How can a binder grip a site made largely of loops, where greasy side chains lie among polar backbone groups? Covering nonpolar surface is favorable, but polar groups stripped of water need new partners. The target posing this problem is 50S ribosomal protein L18 from the Closterium peracerosum-strigosum-littorale complex, and the binder is a nanobody. Every structure and binding effect described here is computed, not measured.

Target sequence: MARATKFVKPIVLSVFMSNRYIYAQVVHQPTAFTLASASSIEAPLRKSLTSTSDKIAATEVGKALASRMLDKQIGAVAFELGPTQMYHGKLKSLLDALTGSGVKLL

Starting nanobody: QVQLVESGGRLVQTGGSLRLSCAASGDTDGIYGMGWFRQAPGKEREFVAAITWSEDDKYYADSVAGRFTISRDNAKNTVALQMNSLKPEDTAIYYCAAALRGPGGRYKQYWGQGTQVTVSS

Computed backbone of the complex, before any changes:
């Protein structure tokens, strides 16, 4: 692969969750650019959500993110748990929706 | 705050060439990278090219690799996109972008207002 031809392995997923919303972004680490993102409080998702911060919201964020990634031909993303994160609950719901929609976690 | 101003977008014929430029101003010390995205009518904004701020590493979307070249001028806080062998599918509004890492590890991205590139057959 030449440096000029495509994205490579340093595409990572960052997930931010609070009492009020869920936000996920796919970042090209060397440049810090966000290549795709989704939020439970953006208009397309918020209109169909009862809560913007529960497991259902997390699932919808994961589905939306996957759709946007695949539309941009990004089929895989690396993910590592943050210091305070566990693979459980809302995070698990988001990640399972992402992979269930066709994106590979590395 | 970072402000980005693009220039250079215009109408060109298929096979032609065009150079876009983007100047960054404001609180530029925290920039990790700069680059270009584009948005065609009815489509989402997509990545085109990026360059790292300190190491001059360059990254391109597959659809433009070999045809577009990104470069930067540290002294002027500018990035440029040389676009060669233009095709009608390159028609889009081209946005300059700068990426910074904010407090709490969340990445933040600044956008210019865009410059229209139209490639006619």
């Amino acid at each position: 692969m030449a440096r000029a031809t495509k994205f490579v392995k340093p595409i990572v997923l960052s997930v931010f969750m609070s009492n009020r919303y869920i936000y996920a972004q796919v970042v090209h680490q060397p440049t810090a650019f966000t290549l795709a993102s989704a939020s439970s409080i953006e208009a397309p998702l918020r209109k169909s959500l009862t809560s913007t911060s529960d497991k259902i919201a997390a699932t919808e964020v994961g589905k939306a993110l996957a759709s946007r990634m695949l539309d941009k031909q990004i089929g895989a993303v690396a993910f590592e748990l943050g210091p305070t994160q566990m693979y459980h609950g809302k995070l698990k719901s988001l990640l399972d929706a992402l992979t269930g929609s066709g994106v590979k976690l590395l | 705050q970072v402000q980005l101003v693009e220039s250079g977008g215009r109408l060109v014929q298929t096979g032609g060439s065009l150079r876009l430029s983007c100047a960054a101003s404001g609180d530029t010390d925290g920039i990790y990278g700069m680059g270009w995205f584009r948005q065609a009518p009815g489509k989402e904004r997509e990545f085109v090219a990026a360059i790292t701020w300190s190491e001059d590493d360059k990254y391109y979307a597959d659809s433009v690799a070999g045809r577009f070249t990104i470069s930067r001028d540290n002294a002027k806080n500018t990035v440029a996109l040389q676009m060669n062998s233009l095709k009608p599918e390159d028609t889009a509004i081209y946005y300059c972008a700068a990426a910074l890492r904010g407090p709490g590890g969340r990445y933040k991205q600044y956008w210019g207002q865009g410059t229209q590139v139209t490639v006619s057959s």

Numbering runs sequentially along each chain rather than by an antibody scheme. All swaps are in the binder, and each mutant is made from, and compared with, the template: the best design so far.

## Mutant 1

What does Ala50→Phe/Ile51→Met/Tyr59→Phe do in CDR2?

It brings a large predicted loss. In the template, Ala50 rests against target Thr31 and Phe33, Ile51 grazes Thr31, and Tyr59 covers target His28, Pro30 and Thr31. The mutant cannot be placed reliably. Crowding by Phe50 is plausible, but no swap is isolated.

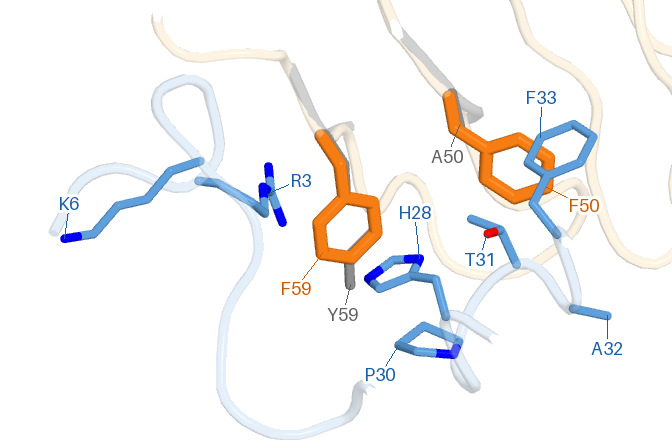
Tyr59→Phe and Ala50→Phe are overlaid on the template's pose, with old side chains gray, new ones orange and target residues, including His28, Pro30 and Phe33, blue. Each close-up shows one of several predicted models, with close polar atoms joined by dashes; some don't hold up in repeat predictions, and the text doesn't count them.

## Mutant 2

How does the CDR2 charge reversal Asp57→Arg fare?

Predicted binding is essentially unchanged, and the template stays. Asp57 forms a salt bridge with target Arg3, whereas Arg57 finds no lasting partner, suggesting that the bridge contributes little.

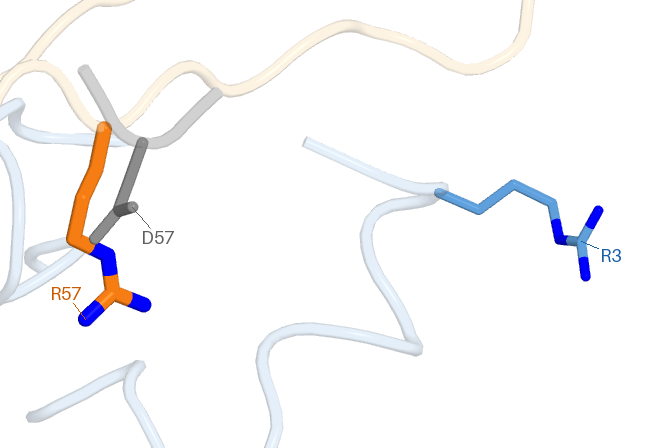
Asp57→Arg is shown with target Arg3.

## Mutant 3

What follows from Gly35→Asp/Lys58→Arg/Ala97→Leu, one swap in each CDR?

Predicted binding is greatly reduced, and no dependable complex emerges. Gly35 and Lys58 only brush target Phe33 and Arg3, respectively, while Ala97 sits against that phenylalanine. Added charge or bulk near its ring could be responsible.

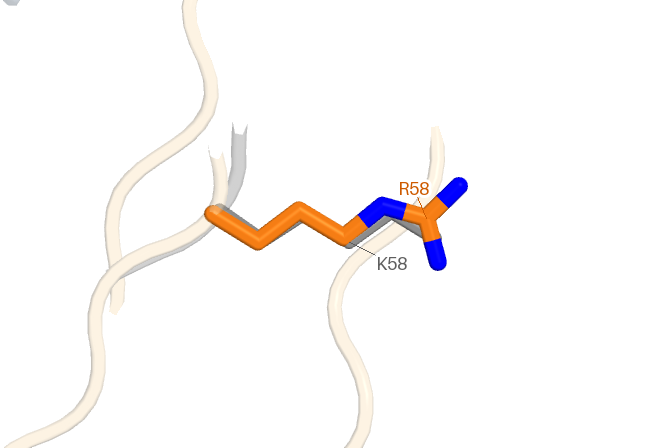
Lys58→Arg is overlaid on the template's pose, with no target residue near enough to draw.

## Mutant 4

Does Arg106→Lys in CDR3 matter?

It is predicted to be about neutral and is not kept. Arg106 touches target Phe16 and Tyr23 and hydrogen-bonds to Tyr21; lysine holds none of these. Those contacts may be dispensable, or offset by new ones such as a backbone hydrogen bond from binder Arg45 to target Lys72.

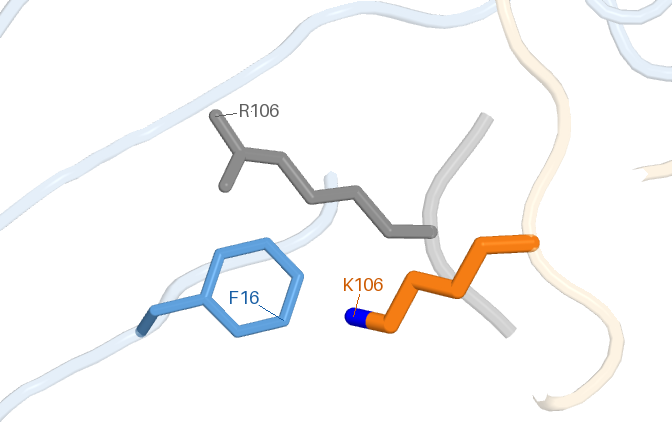
Arg106→Lys appears near target Phe16, with the template overlaid on the new pose.

## Mutant 5

What is the effect of Thr52→Arg in CDR2?

The result is a predicted gain, and this mutant becomes the template. Threonine touches only target Pro30. Arginine keeps that contact, hydrogen-bonds to the proline's backbone and reaches target Phe7. Its length and hydrogen-donating tip apparently outweigh some lost CDR3 packing.

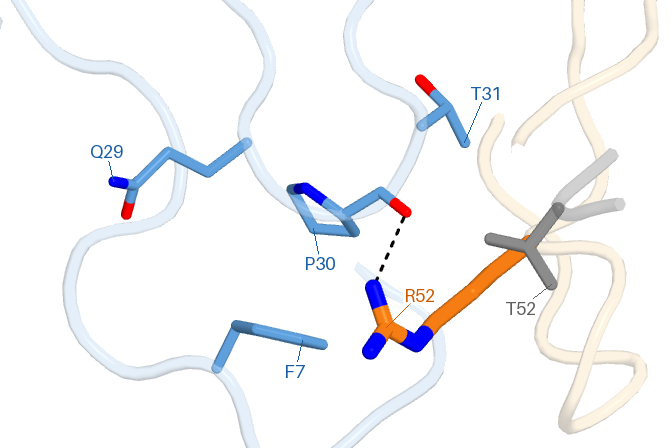
Thr52→Arg is shown with target Phe7, Gln29, Pro30 and Thr31.

## Mutant 6

What happens with Gln109→Ser in CDR3?

The swap is predicted to impair binding. Glutamine lies against target Phe33 and hydrogen-bonds to the backbone of target Thr34. Serine scarcely meets either, probably because it is too short.

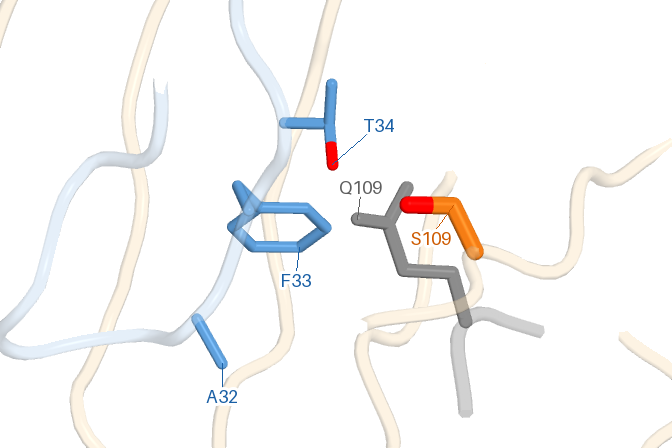
Gln109→Ser is shown with target Ala32, Phe33 and Thr34.

## Mutant 7

How does Asp57→Lys/Ala99→Leu/Tyr107→Trp, spanning CDR2 and CDR3, compare?

It is predicted to be strongly deleterious. In the template, Asp57 skims target Thr5, Ala99 meets target Ala32 and Phe33, and Tyr107 also leans on that target alanine. Two larger side chains may crowd this loop, but the mutant yields no trustworthy arrangement to inspect.

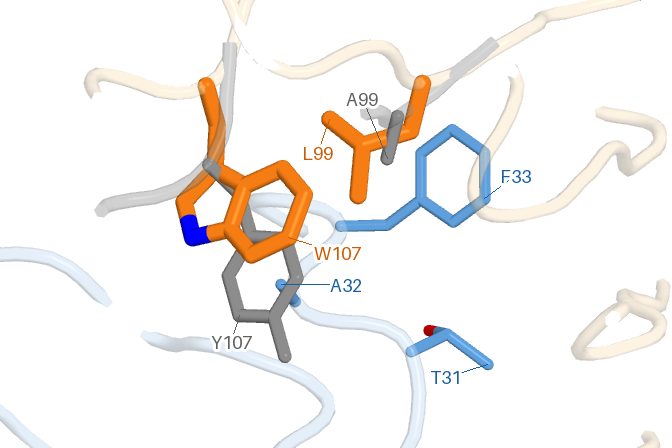
Ala99→Leu and Tyr107→Trp appear with target Thr31, Ala32 and Phe33.

## Mutant 8

What comes of Tyr59→Lys/Tyr107→Thr/Gln109→Asn in the same two CDRs?

Predicted binding is reduced. Lys59 keeps target His28 but gives up Pro30 and Thr31, and binder Arg52 loses target Phe7. Thr107 adds hydrogen bonds to target Gln25, Thr34 and the Ala32 backbone, while Asn109 preserves glutamine's contacts. Lost packing may outweigh the new bonds, though the swaps cannot be separated.

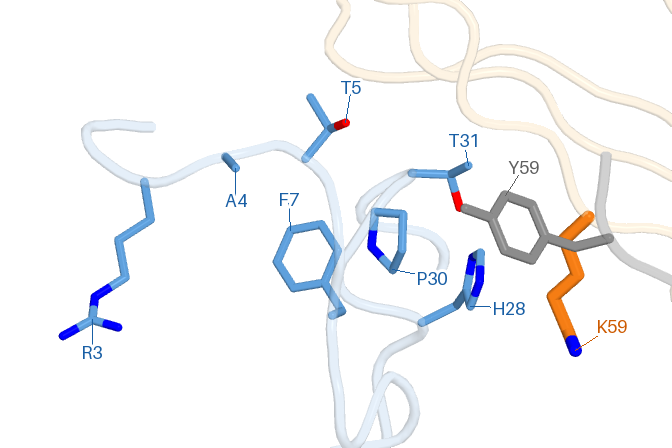
Tyr59→Lys is shown with target residues including Phe7, His28, Pro30 and Thr31.

## Mutant 9

What does Tyr107→Trp do alone?

It gives a predicted loss. Tryptophan retains tyrosine's contact with target Ala32, adds target Val27 and hydrogen-bonds through its backbone to target Gln25. These contacts do not explain the loss.

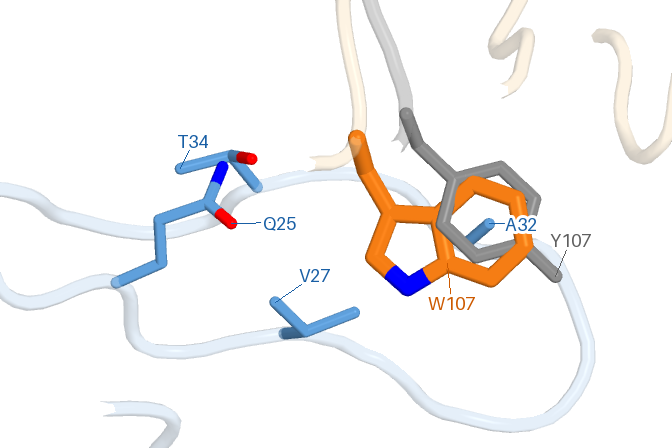
Tyr107→Trp appears with target Gln25, Val27, Ala32 and Thr34, with the template overlaid on the new pose.

## Mutant 10

How does Tyr32→Lys/Asp56→Gly/Gln109→Glu, across all three CDRs, turn out?

Predicted binding is improved, and all three swaps enter the template. Lys32 touches target Thr31 and Ala32 as tyrosine does, Glu109 keeps glutamine's contacts, and position 56 has no steady partner either way. Binder Arg52 even loses its hydrogen bond to target Pro30. The contacts leave the gain unexplained, and no single swap can be credited.

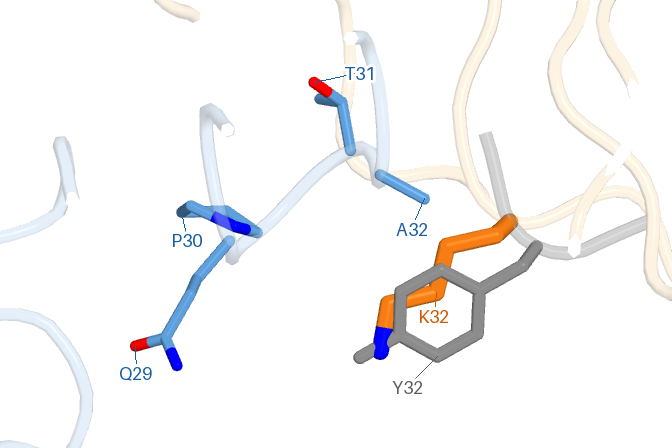
Tyr32→Lys is shown with target Gln29, Pro30, Thr31 and Ala32.

## Mutant 11

What about Lys32→His in CDR1?

It is predicted to be beneficial and is carried forward. Histidine stays against target Thr31 and trades contact with target Ala32 for a hydrogen bond to the Pro30 backbone. Satisfying that carbonyl may explain the gain, which comes even though binder Glu44 loses its salt bridge to target Lys72.

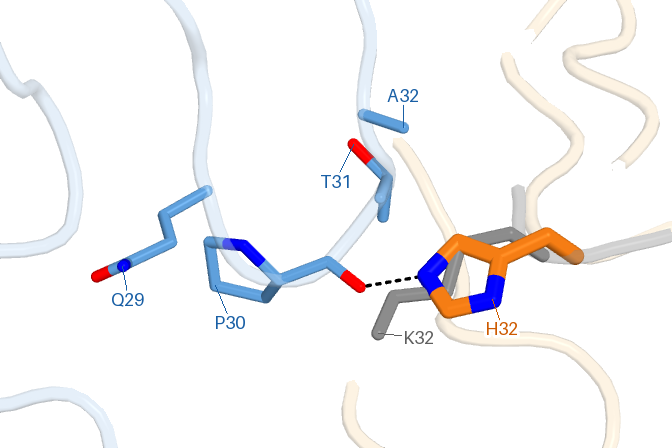
Lys32→His is shown with target Gln29, Pro30, Thr31 and Ala32.

## Mutant 12

What does a larger ring, His32→Trp, do here?

Predicted binding is reduced. Tryptophan still touches target Thr31 but lacks the bond to Pro30, perhaps because its ring NH is positioned differently.

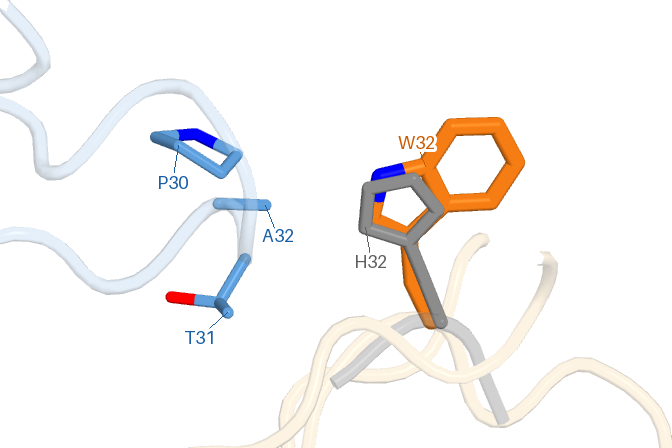
His32→Trp appears with target Pro30, Thr31 and Ala32.

## Mutant 13

And a branched, nonpolar side chain, His32→Ile?

This is a predicted loss. Isoleucine contacts target Thr31 and Ala32, but its side chain cannot hydrogen-bond to Pro30. Extra packing seems a poor substitute for that bond.

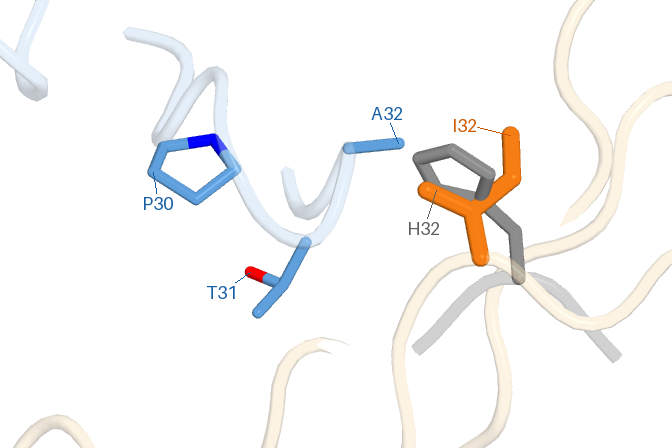
His32→Ile appears with target Pro30, Thr31 and Ala32.

## Mutant 14

How does Ala99→Leu in CDR3 behave by itself?

It is predicted to impair binding severely. Both residues touch target Ala32 and Phe33, so the contacts offer no explanation, though leucine may fit the space poorly. This swap could account for much of mutant 7's loss.

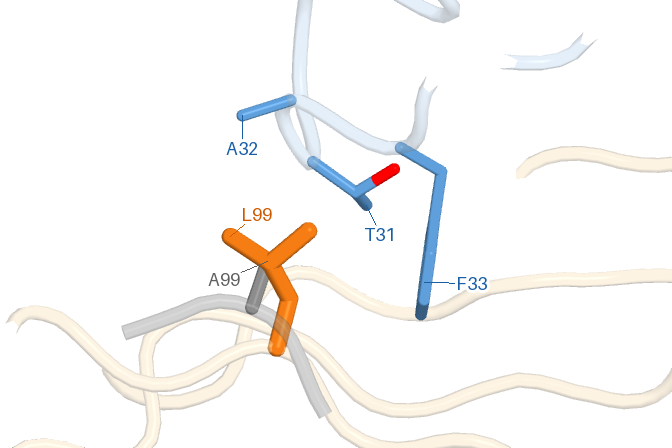
Ala99→Leu is shown with target Thr31, Ala32 and Phe33.

## Mutant 15

What results from Tyr59→Arg in CDR2?

A large predicted loss follows. Tyrosine now lies against target Phe7, His28 and Pro30; with arginine, the binder has no convincing placement. This cluster of rings probably suits an aromatic partner better than a flexible cation, consistent with Lys59 in mutant 8.

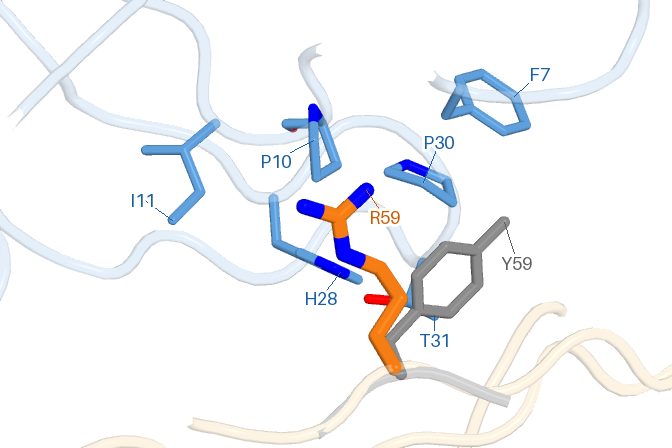
Tyr59→Arg is overlaid on the template's pose, near target residues including Phe7, His28 and Pro30.

## Mutant 16

What does the combination Tyr59→Arg/Ala97→Phe/Tyr107→Thr produce?

Predicted binding is sharply reduced, with no reliable complex. The swaps replace the tyrosine facing target Phe7, His28 and Pro30, plus CDR3 residues touching target Phe33 and Ala32. Arg59 alone suffices for such a loss, so the other two cannot be judged.

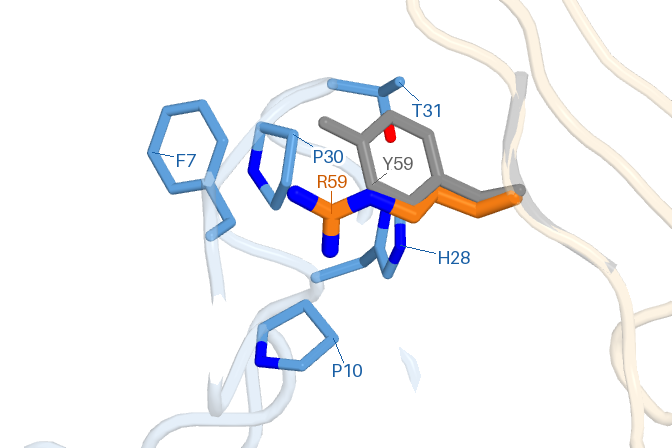
This mutant's Tyr59→Arg is overlaid on the template's pose, near target Phe7, Pro10, His28, Pro30 and Thr31.

## Mutant 17

How does Ala97→Ile in CDR3 fare?

It is predicted to be deleterious. Isoleucine still meets target Phe33, but binder Glu109 loses that ring and binder Ala99 loses target Ala32. The added bulk probably pushes the target loop away from these neighbors.

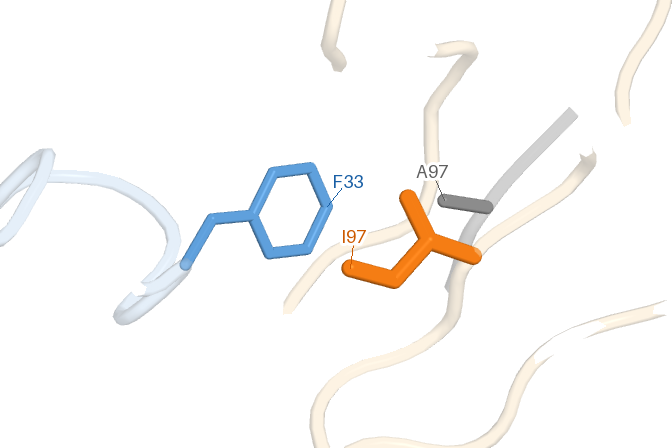
Ala97→Ile is shown with target Phe33.

## What this target wants

The best design is mutant 11, carrying Tyr32→His/Thr52→Arg/Asp56→Gly/Gln109→Glu. It shows a large predicted gain over the start, with moderate confidence in the modelled interface.

Final nanobody: QVQLVESGGRLVQTGGSLRLSCAASGDTDGIHGMGWFRQAPGKEREFVAAIRWSEGDKYYADSVAGRFTISRDNAKNTVALQMNSLKPEDTAIYYCAAALRGPGGRYKEYWGQGTQVTVSS

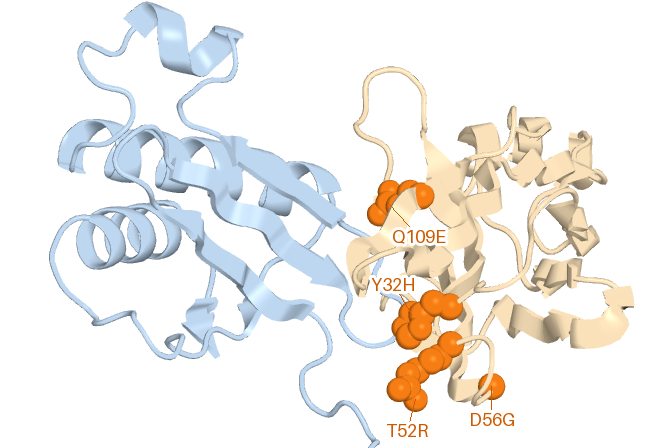
The whole complex shows the target in pale blue and the binder in pale orange, with side chains that differ from the start as orange spheres.

The predictions favor a close fit around the target loop from Pro30 to Thr34. Binder Phe37, Ala50, Ala97 and Ala99 surround target Phe33, while framework Phe37 and Phe47 cover target Leu35. Small side chains are preferred at binder positions 97 and 99, and possibly 50.

Around that core, they favor Tyr59 and the long Arg52 against target Phe7 and Pro30, and Tyr107 against target Ala32. The loop's backbone is best served by binder His32 at target Pro30 and by a polar side chain at binder position 109 long enough to reach target Thr34.

They argue against added bulk beside target Phe33 and, in the binder, against arginine at 59, tryptophan at 107, serine at 109, and tryptophan or isoleucine at 32. More contacts alone do not ensure a predicted gain.